Interviewer: How does a binder grip a helical surface where a crowd of arginines lies beside exposed aromatic rings? That is the problem at this site on a demethoxyubiquinone hydroxylase family protein from Alphaproteobacteria.

The target sequence is: MIKVDHAGENGAVNIYRAQRTVARFRSRSLTRQLEQNMQHELAHRRLFANYLAENGIRRCKSYFACGAGGYVLGFVTGLIGPTAIAATTYAVENVVLKHLQEQIHYLRQEDKDAHDRVMQIIEDEKAHHDAARDQLPGNQLMTNILIRVVKFCTECVIRFGMR

The starting minibinder, 87 residues long, is: SRARRRAAQLLALLPGYIILDGYEAGADFAEDEIEATEIRLRQHASEAGARRERRLRRELRYYRRKLRAILRVIRRIQRLIAALDAA

Predicted starting complex, target first:
């Protein structure tokens, strides 16, 4: 469970890393925002990595694949523009929040330390989700298609990593 | 035209930033592995066989050395990008 979260954070880090790189050619303020988001995800990744090390748990098999996939997704959505960046963040965080909230119910009874780490991350991820939602235009077909595609890919990665 | 030349200059810088991203990812991975190995060493020292401890210390030196090397490459690439951008 936590090893899938760790791999997912590596994916998120690399989505923002690629988006930041493309944003350098568009907007200084967007670049700074994406850098800040990346730093938050790096901190989350480290929290999960430390938990795995403390408990002798191996890294998820999909860790590097999540990172590579995240970079490609971030690069493509960054090239499309700020609306695609916001849509990607919204879609990814929507799926991730759902899975983290399911984990909280289990962890409260089974692992207090893991519960506390996931709670801190939920607050950060919710802030990213809400900020991205506020940046989305109204109902546009292309934005909705992108959101649906990203949600589907994110779910597949989570399900594959849990196997 | 001036716009076409500017676009070509930006495209020339992009591969440099992509390469930098790869090294940056290697650096932050190494940072995580250093901390994870330090954690394992603290726990292992209370339970340990000398062989496992030696392996963990060797791994720690490897990642510390690797991180230092990656940071040197990052600085070189950043200087090259800055020089190209200034021209």
């Amino acid at each position: 469970m936590i090893k899938v979260d760790h791999a997912g954070e590596n994916g998120a880090v690399n989505i923002y890393r690629a988006q930041r790189t493309v944003a350098r050619f568009r907007s200084r303020s967007l670049t700074r925002q994406l850098e800040q988001n990346m730093q938050h995800e790096l901190a989350h990744r480290r929290l999960f990595a430390n938990y795995l090390a403390e408990n002798g748990i191996r890294r998820c098999k999909s860790y590097f694949a999540c990172g590579a996939g995240g970079y490609v997704l971030g690069f493509v959505t960054g090239l499309i523009g700020p609306t695609a960046i916001a849509a990607t963040t919204y879609a990814v965080e929507n799926v991730v929040l759902k899975h983290l909230q399911e984990q909280i119910h289990y962890l409260r009874q089974e692992d207090k330390d893991a519960h506390d780490r996931v709670m801190q991350i939920i607050e950060d991820e919710k802030a990213h989700h809400d900020a991205a939602r506020d940046q989305l235009p109204g109902n546009q077909l292309m934005t909705n298609i992108l959101i649906r595609v990203v949600k589907f890919c994110t779910e597949c990665v989570i399900r594959f990593g849990m196997r | 035209s001036r716009a076409r030349r500017r676009a070509a200059q930006l495209l020339a810088l992009l591969p440099g930033y992509i390469i930098l991203d790869g090294y940056e990812a290697g650096a932050d991975f190494a940072e995580d592995e250093i901390e994870a190995t330090e954690i394992r060493l603290r726990q292992h020292a209370s339970e340990a066989g000398a062989r496992r401890e030696r392996r963990l210390r060797r791994e720690l030196r490897y990642y510390r050395r690797k991180l230092r090397a990656i940071l040197r490459v990052i600085r070189r690439i950043q200087r090259l990008i800055a020089a190209l951008d200034a021209a």

Designer: The binder lays its first helix along the site, presenting acidic side chains to the arginines and hydrophobic ones to the rings. None of these binders has been made or assayed; structures and outcomes alike are computed. Every mutation is in the binder, and each step is compared with the parent sequence, the best design so far.

Interviewer: What does Asp28Gln+Ala36Ser+Gln43Arg do?

Designer: Asp28 forms salt bridges with target Arg17 and Arg45, Ala36 grazes target Ala53, and Gln43 hydrogen-bonds to the backbone of target Glu54. Predicted binding is essentially unchanged, so the parent sequence stays. Gln28 hydrogen-bonds to Arg17 and keeps a backbone hydrogen bond with Arg45, which may offset the lost charge. Ser36 and Arg43 only brush the target.

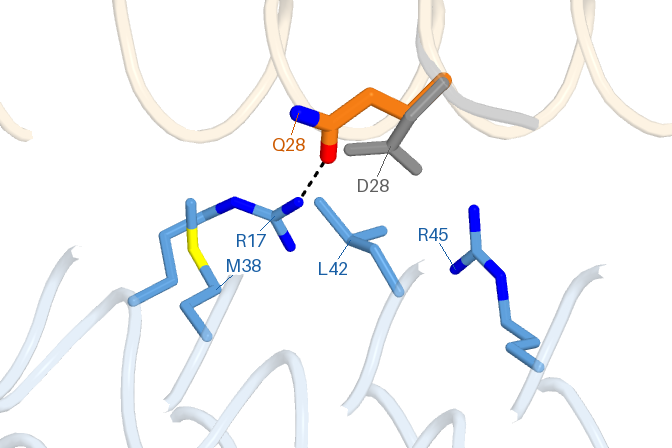
Asp28Gln, with the old side chain gray, the new one orange, and target Arg17, Met38, Leu42 and Arg45 blue. Each close-up shows one of several predicted models, with close polar atoms joined by dashes; a bond that most other predictions lack is treated as absent in the text.

Interviewer: And Leu14Lys+Asp32Glu+Ile39Thr?

Designer: Leu14 rests on target Phe25, Asp32 pairs with target Arg45 and Arg46, and Ile39 lies against target Asn50, Ala53 and Glu54. This step is expected to reduce affinity greatly. Lys14 still meets Phe25, but Glu32 loses Arg46 while reaching target His6, and Thr39 loses Asn50. Binder Asp28 and Glu35 also shed contacts. A charge beside an aromatic ring and a disturbed polar network may both contribute.

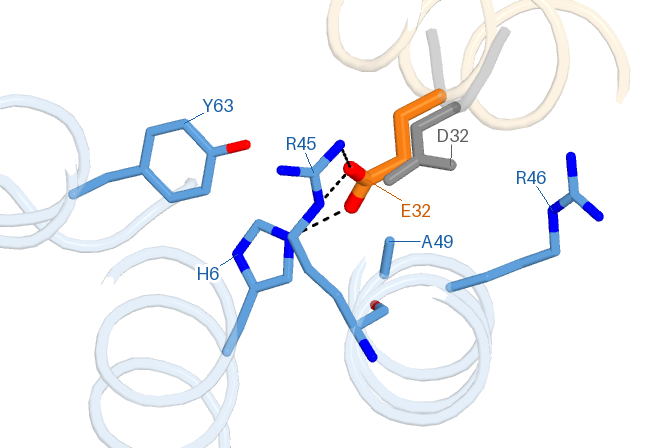
Asp32Glu with target His6, Arg45, Arg46, Ala49 and Tyr63.

Interviewer: What about Asp28Gln+Ala36Ser, leaving Gln43 alone?

Designer: Again Asp28 starts between target Arg17 and Arg45, with Ala36 near target Ala53. The variant is predicted to bind about as well, and is not kept. Gln28 hydrogen-bonds to Arg17 and still touches target Leu42, suggesting that a neutral amide can serve here.

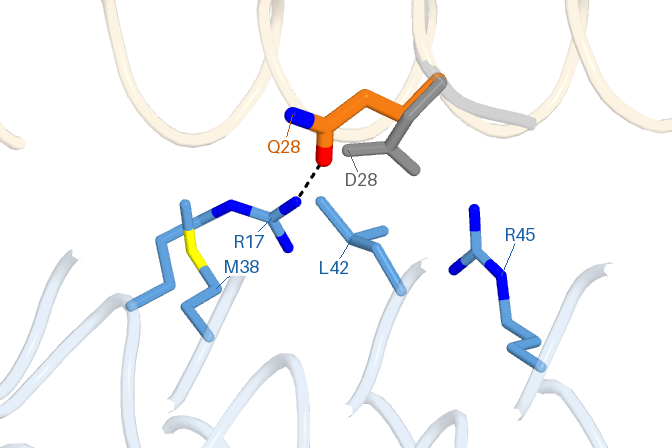
Asp28Gln with target Arg17, Met38, Leu42 and Arg45.

Interviewer: How does Glu24Met+Ala25Asn+Glu31Pro fare?

Designer: Glu24 bridges target Arg17 and Arg20, Ala25 skims target Asn14 and Arg17, and Glu31 pairs with target Arg46. Predicted binding is reduced. The replacements make only glancing contact, and binder Asp28 loses its salt bridge to target Arg45. Lost charge pairing is a plausible cause, though proline may also distort the helix.

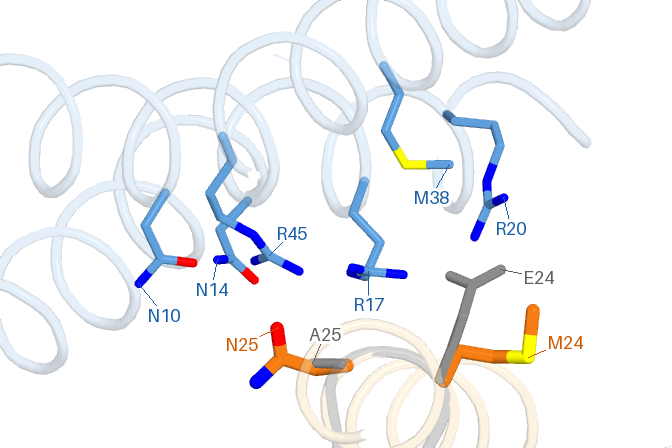
Glu24Met+Ala25Asn with target Asn10, Asn14, Arg17, Arg20 and Arg45.

Interviewer: What happens with Asp21Gly+Phe29Tyr+Ile39Leu?

Designer: Asp21 forms a salt bridge with target Arg20 and hydrogen bonds with target Thr21 and Tyr71. Phe29 nestles against target Arg59, Tyr63 and Phe64, and Ile39 against target Asn50, Ala53 and Glu54. This design is predicted to bind worse. Tyr29 keeps the aromatic contacts and hydrogen-bonds to Arg59, while Leu39 loses Ala53. Gly21 gives up the polar network, the likeliest cost, although it is not isolated.

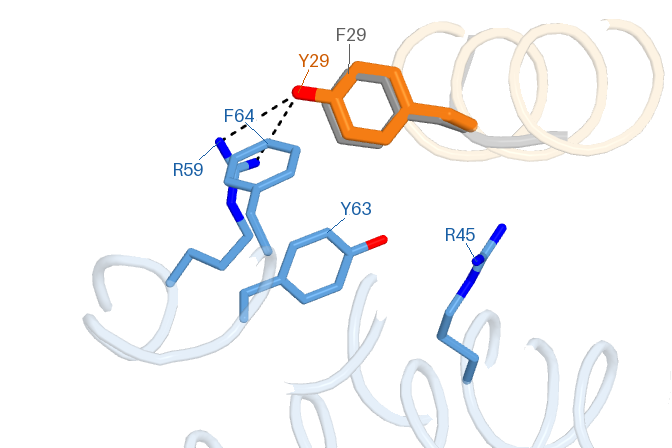
Phe29Tyr with target Arg45, Arg59, Tyr63 and Phe64.

Interviewer: And Asp28Met+Glu33Lys?

Designer: Asp28 pairs with target Arg17 and Arg45, and Glu33 with target Arg59. The combination is expected to reduce affinity. Met28 retains only the contact with target Leu42, lacking the hydrogen bonds glutamine makes, and Lys33 puts a positive charge near Arg59. Repulsion probably compounds the loss of polar partners.

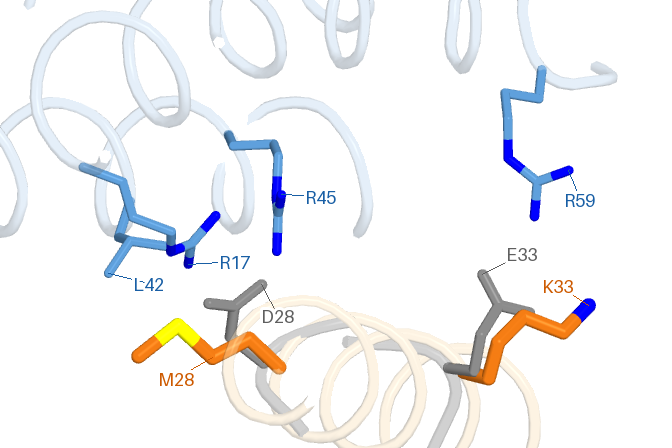
Asp28Met+Glu33Lys with target Arg17, Leu42, Arg45 and Arg59.

Interviewer: What comes of Tyr17His+Glu31Lys+Gln43Glu?

Designer: Tyr17 leans on target Arg24 and Phe25, Glu31 pairs with target Arg46, and Gln43 meets target Glu54. Predicted binding is about the same. His17 keeps the tyrosine's partners, Lys31 scarcely reaches Arg46, and Glu43 has no lasting contact. Apparently another ring can serve at 17, and the original contacts at 31 and 43 are dispensable.

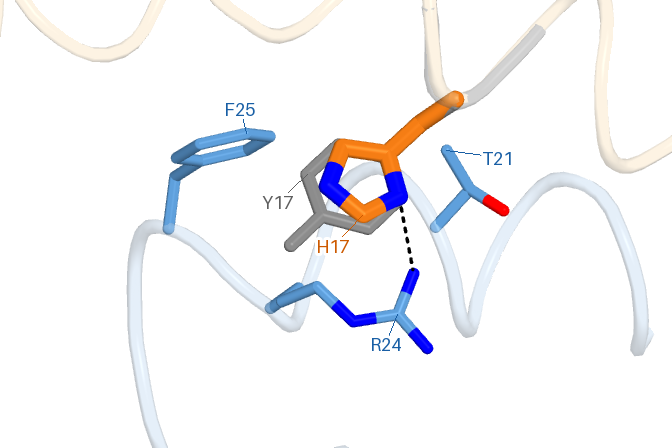
Tyr17His with target Thr21, Arg24 and Phe25.

Interviewer: How about Tyr17Gln+Phe29Leu+Asp32Trp?

Designer: Tyr17 covers target Arg24 and Phe25, Phe29 sits against target Arg59, Tyr63 and Phe64, and Asp32 bridges target Arg45 and Arg46. The variant is predicted to bind far worse. It cannot be placed reliably on the target, so its contacts are unknown. Removing both rings while putting a bulky indole in place of an acid may disrupt too much at once.

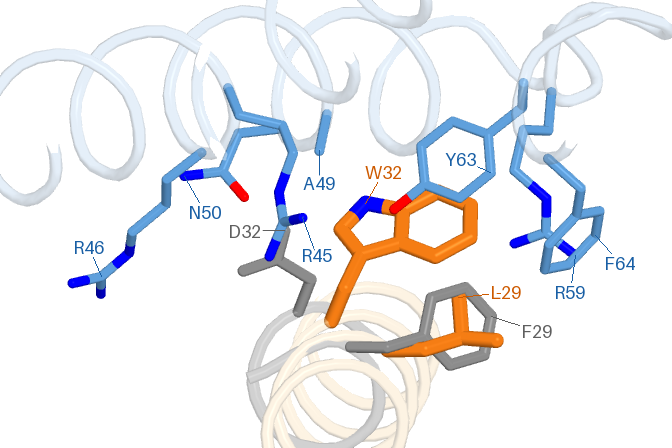
Phe29Leu+Asp32Trp with target Arg45, Arg46, Arg59, Tyr63 and Phe64.

Interviewer: What does Asp32Leu+Glu35Asp+Ile39Asn do?

Designer: Asp32 engages target Arg45 and Arg46, Glu35 reaches target Arg46 and Asn50, and Ile39 covers target Asn50, Ala53 and Glu54. Predicted binding is reduced. Leu32 touches the arginines without balancing their charge, the shorter Asp35 keeps Arg46 but misses Asn50, and Asn39 trades its packing for a hydrogen bond to Glu54. Any of these losses could matter.

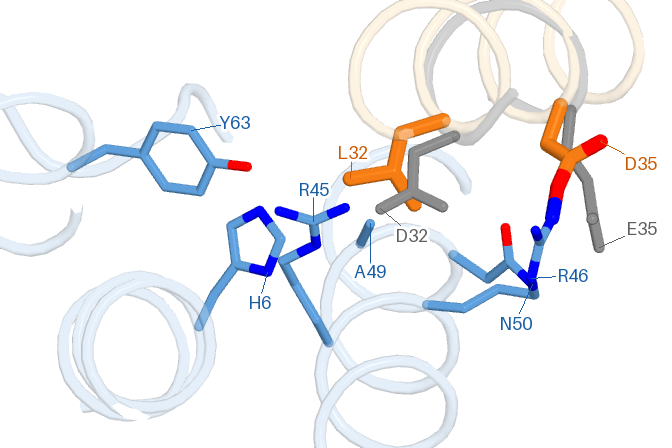
Asp32Leu+Glu35Asp with target Arg45, Arg46, Ala49 and Asn50.

Interviewer: And Pro15Ile+Ala36Ser?

Designer: Pro15 has no stable contact with the target, and Ala36 grazes target Ala53. This pair is expected to enhance affinity, and both mutations enter the parent sequence. Ile15 also lacks a regular partner, and Ser36 merely brushes target Ala49 and Ala53, so contacts do not explain the gain. Removing proline may steady the binding helix, but neither mutation appears alone.

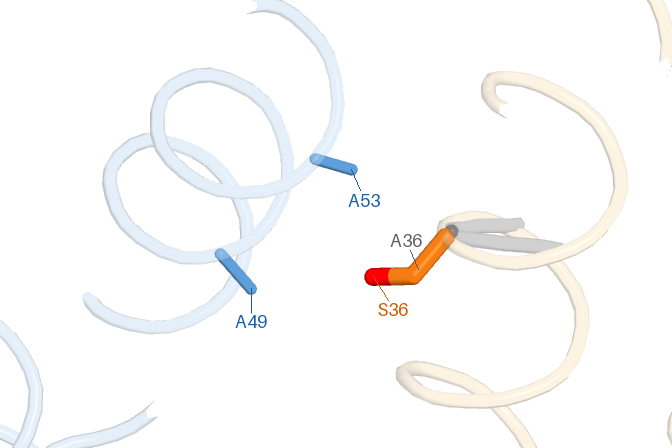
Ala36Ser with target Ala49 and Ala53.

Interviewer: On that parent sequence, what about Asp21Asn+Glu24Leu?

Designer: Asp21 pairs with target Arg20, and Glu24 with target Arg17 and Arg20. The design is predicted to bind worse. Asn21 preserves the hydrogen bonds to target Thr21 and Tyr71, but the salt bridges at both positions vanish, and Leu24 hardly meets the arginines. This suggests that the region needs negative charge as well as hydrogen bonding.

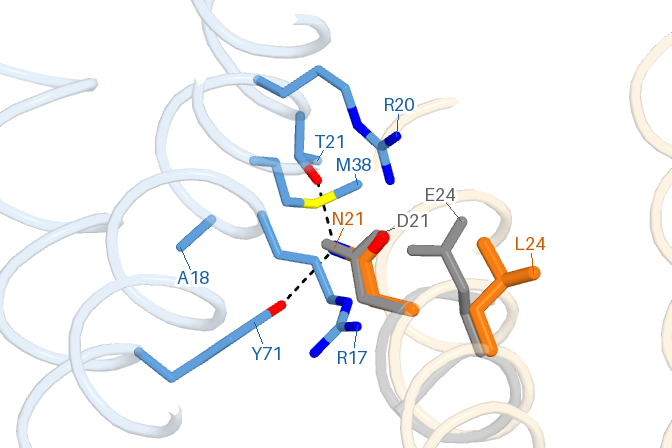
Asp21Asn+Glu24Leu with target Arg17, Arg20, Thr21 and Tyr71.

Interviewer: How does Asp28Gln+Gln43Arg+His44Phe fare?

Designer: Asp28 bridges target Arg17 and Arg45, Gln43 bonds to the backbone of target Glu54, and His44 has no consistent partner. Predicted binding is improved, and all three are carried forward. Gln28 hydrogen-bonds to Arg17, while Arg43 keeps the backbone bond and also lies against target Asn55. Phe44 makes no firm contact. The first two mutations give no gain in the opening step, so phenylalanine or the proline-free helix may make the difference; the contacts do not settle it.

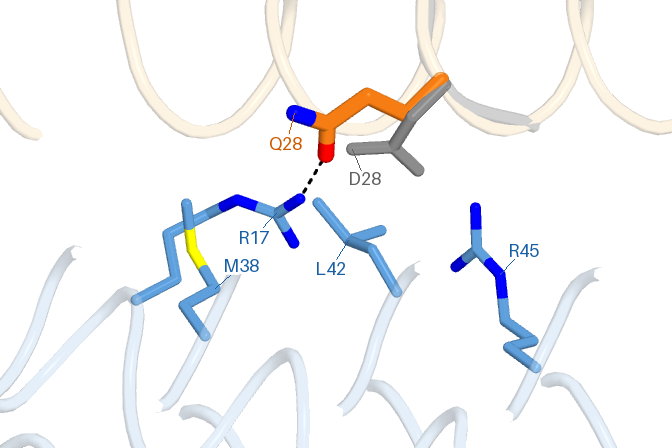
Asp28Gln with target Arg17, Met38, Leu42 and Arg45.

Interviewer: What happens with Ala30Asn+Ala48Ile+Lys66Arg?

Designer: The alanines are on the binder's first helix and Lys66 on its second, none in steady contact with the target. Predicted binding is effectively unchanged. The replacements find no partners either, and binder Phe44 settles against target Glu54 and Gly56 without evident benefit.

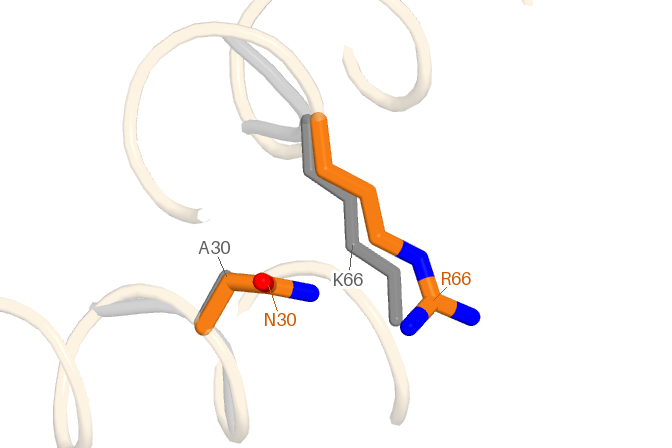
Ala30Asn+Lys66Arg, with no target residue near enough to draw.

Interviewer: And Asp21Ser+Glu31Tyr?

Designer: Asp21 links target Arg20, Thr21 and Tyr71, while Glu31 pairs with target Arg46. These mutations are expected to reduce affinity. Ser21 keeps the hydrogen bond to Tyr71 but loses Arg20 and Thr21, and Tyr31 lies against Arg46. Since an earlier step tolerates lysine at 31, losing Asp21 is the more likely cause.

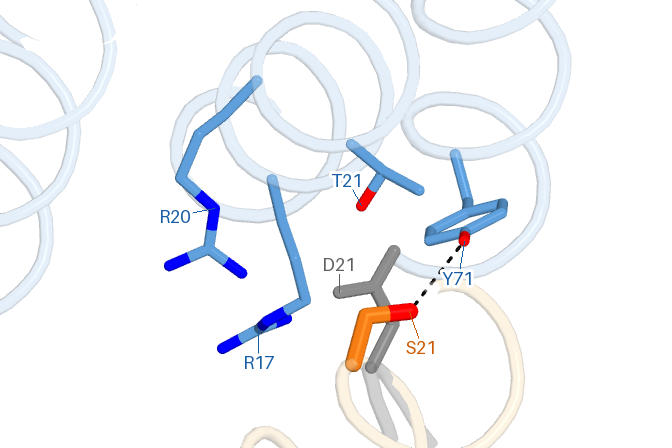
Asp21Ser with target Arg17, Arg20, Thr21 and Tyr71.

Interviewer: What comes of Leu11Arg+Ala30Asn?

Designer: Neither original residue holds on to the target. The variant is predicted to bind about equally well, and the new side chains stay out of the interface. Binder Glu31 loses its salt bridge to target Arg46, another hint that this pairing is optional.

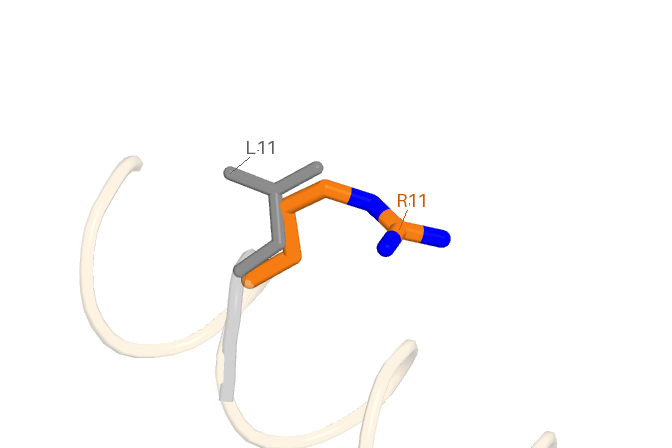
Leu11Arg, with no target residue close enough to show.

Interviewer: How about Glu47Thr+Ile77Val?

Designer: Glu47 on the binder's first helix and Ile77 on its second lack persistent target contacts. Expected affinity is much the same. The smaller replacements make none either, which probably explains the indifference.

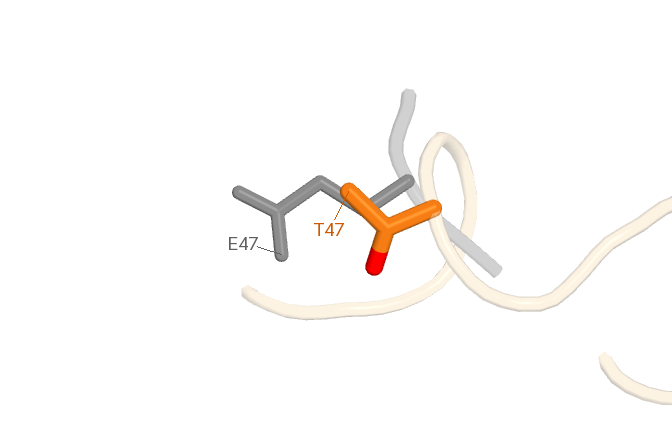
Glu47Thr, with no target residue within drawing range.

Interviewer: What does Ala48Ile+Arg64Gln do?

Designer: Neither Ala48 nor the second helix's Arg64 engages the target. Predicted binding is again about unchanged. Their replacements remain unengaged, and binder Phe44 once more meets target Glu54 and Gly56, a contact that seems to add little.

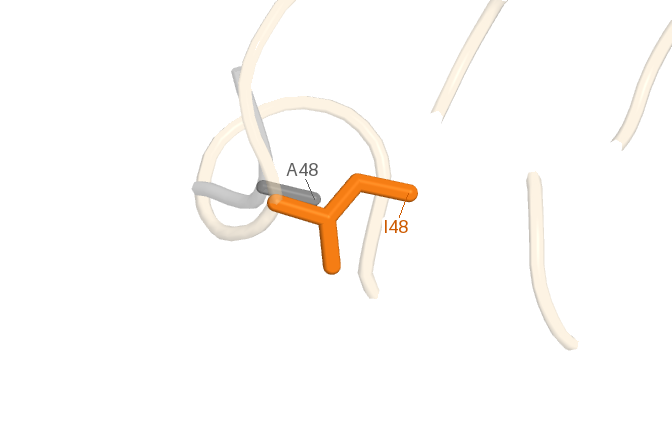
Ala48Ile, with no target residue near enough to draw.

Interviewer: And Ile70Lys+Ile77Leu?

Designer: Both isoleucines sit on the binder's second helix, without stable target partners. The step is expected to leave affinity about where it is, and the parent sequence stays. Lys70 and Leu77 gain no contacts, consistent with this helix serving mainly as a scaffold.

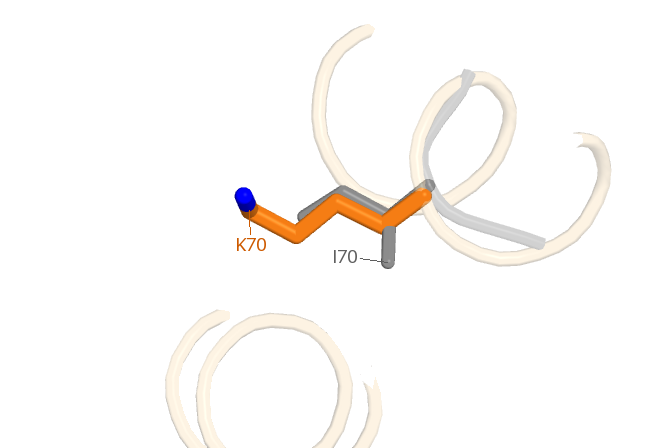
Ile70Lys, with no target residue close enough to show.

Interviewer: Which design comes out best overall?

Designer: The one carrying Pro15Ile+Asp28Gln+Ala36Ser+Gln43Arg+His44Phe. It is predicted to bind far better than the start, with a confidently modelled interface.

Its sequence is: SRARRRAAQLLALLIGYIILDGYEAGAQFAEDEIESTEIRLRRFASEAGARRERRLRRELRYYRRKLRAILRVIRRIQRLIAALDAA

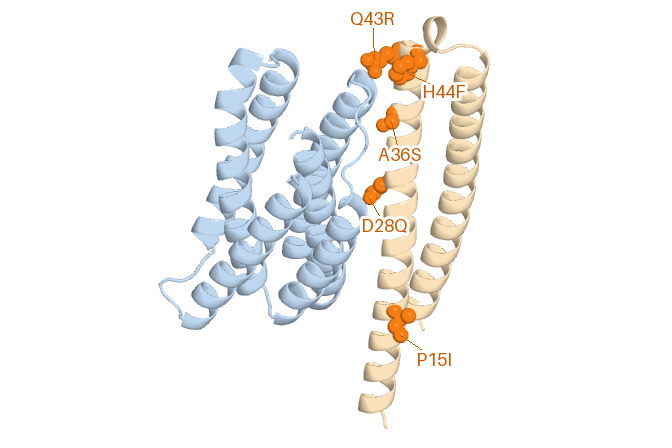
The whole final complex, with the target pale blue, the binder pale orange and the side chains that differ from the start as orange spheres.

Interviewer: So what does this target want from a binder?

Designer: The predictions favor a helix that lines up acids with the target's arginines: binder Asp21 and Glu24 for target Arg17 and Arg20, binder Asp32 and Glu35 for target Arg45 and Arg46, and binder Glu33 for target Arg59. Binder position 28 accepts aspartate or glutamine, while 31 and 43 are more permissive.

Hydrophobic contacts complete the modelled interface. Binder Leu10, Leu13, Leu14, Ile18 and a ring at 17 cover the patch formed by target Phe25 and Phe75. Binder Phe29 meets target Tyr63 and Phe64, and binder Ile39 fits against target Asn50, Ala53 and Glu54.

Because the mutations come in groups, individual roles remain inferences. Still, the predictions argue against neutralizing positions 21 and 24, replacing Asp32 even with glutamate, putting lysine at 14 or 33, and having proline in the binding helix.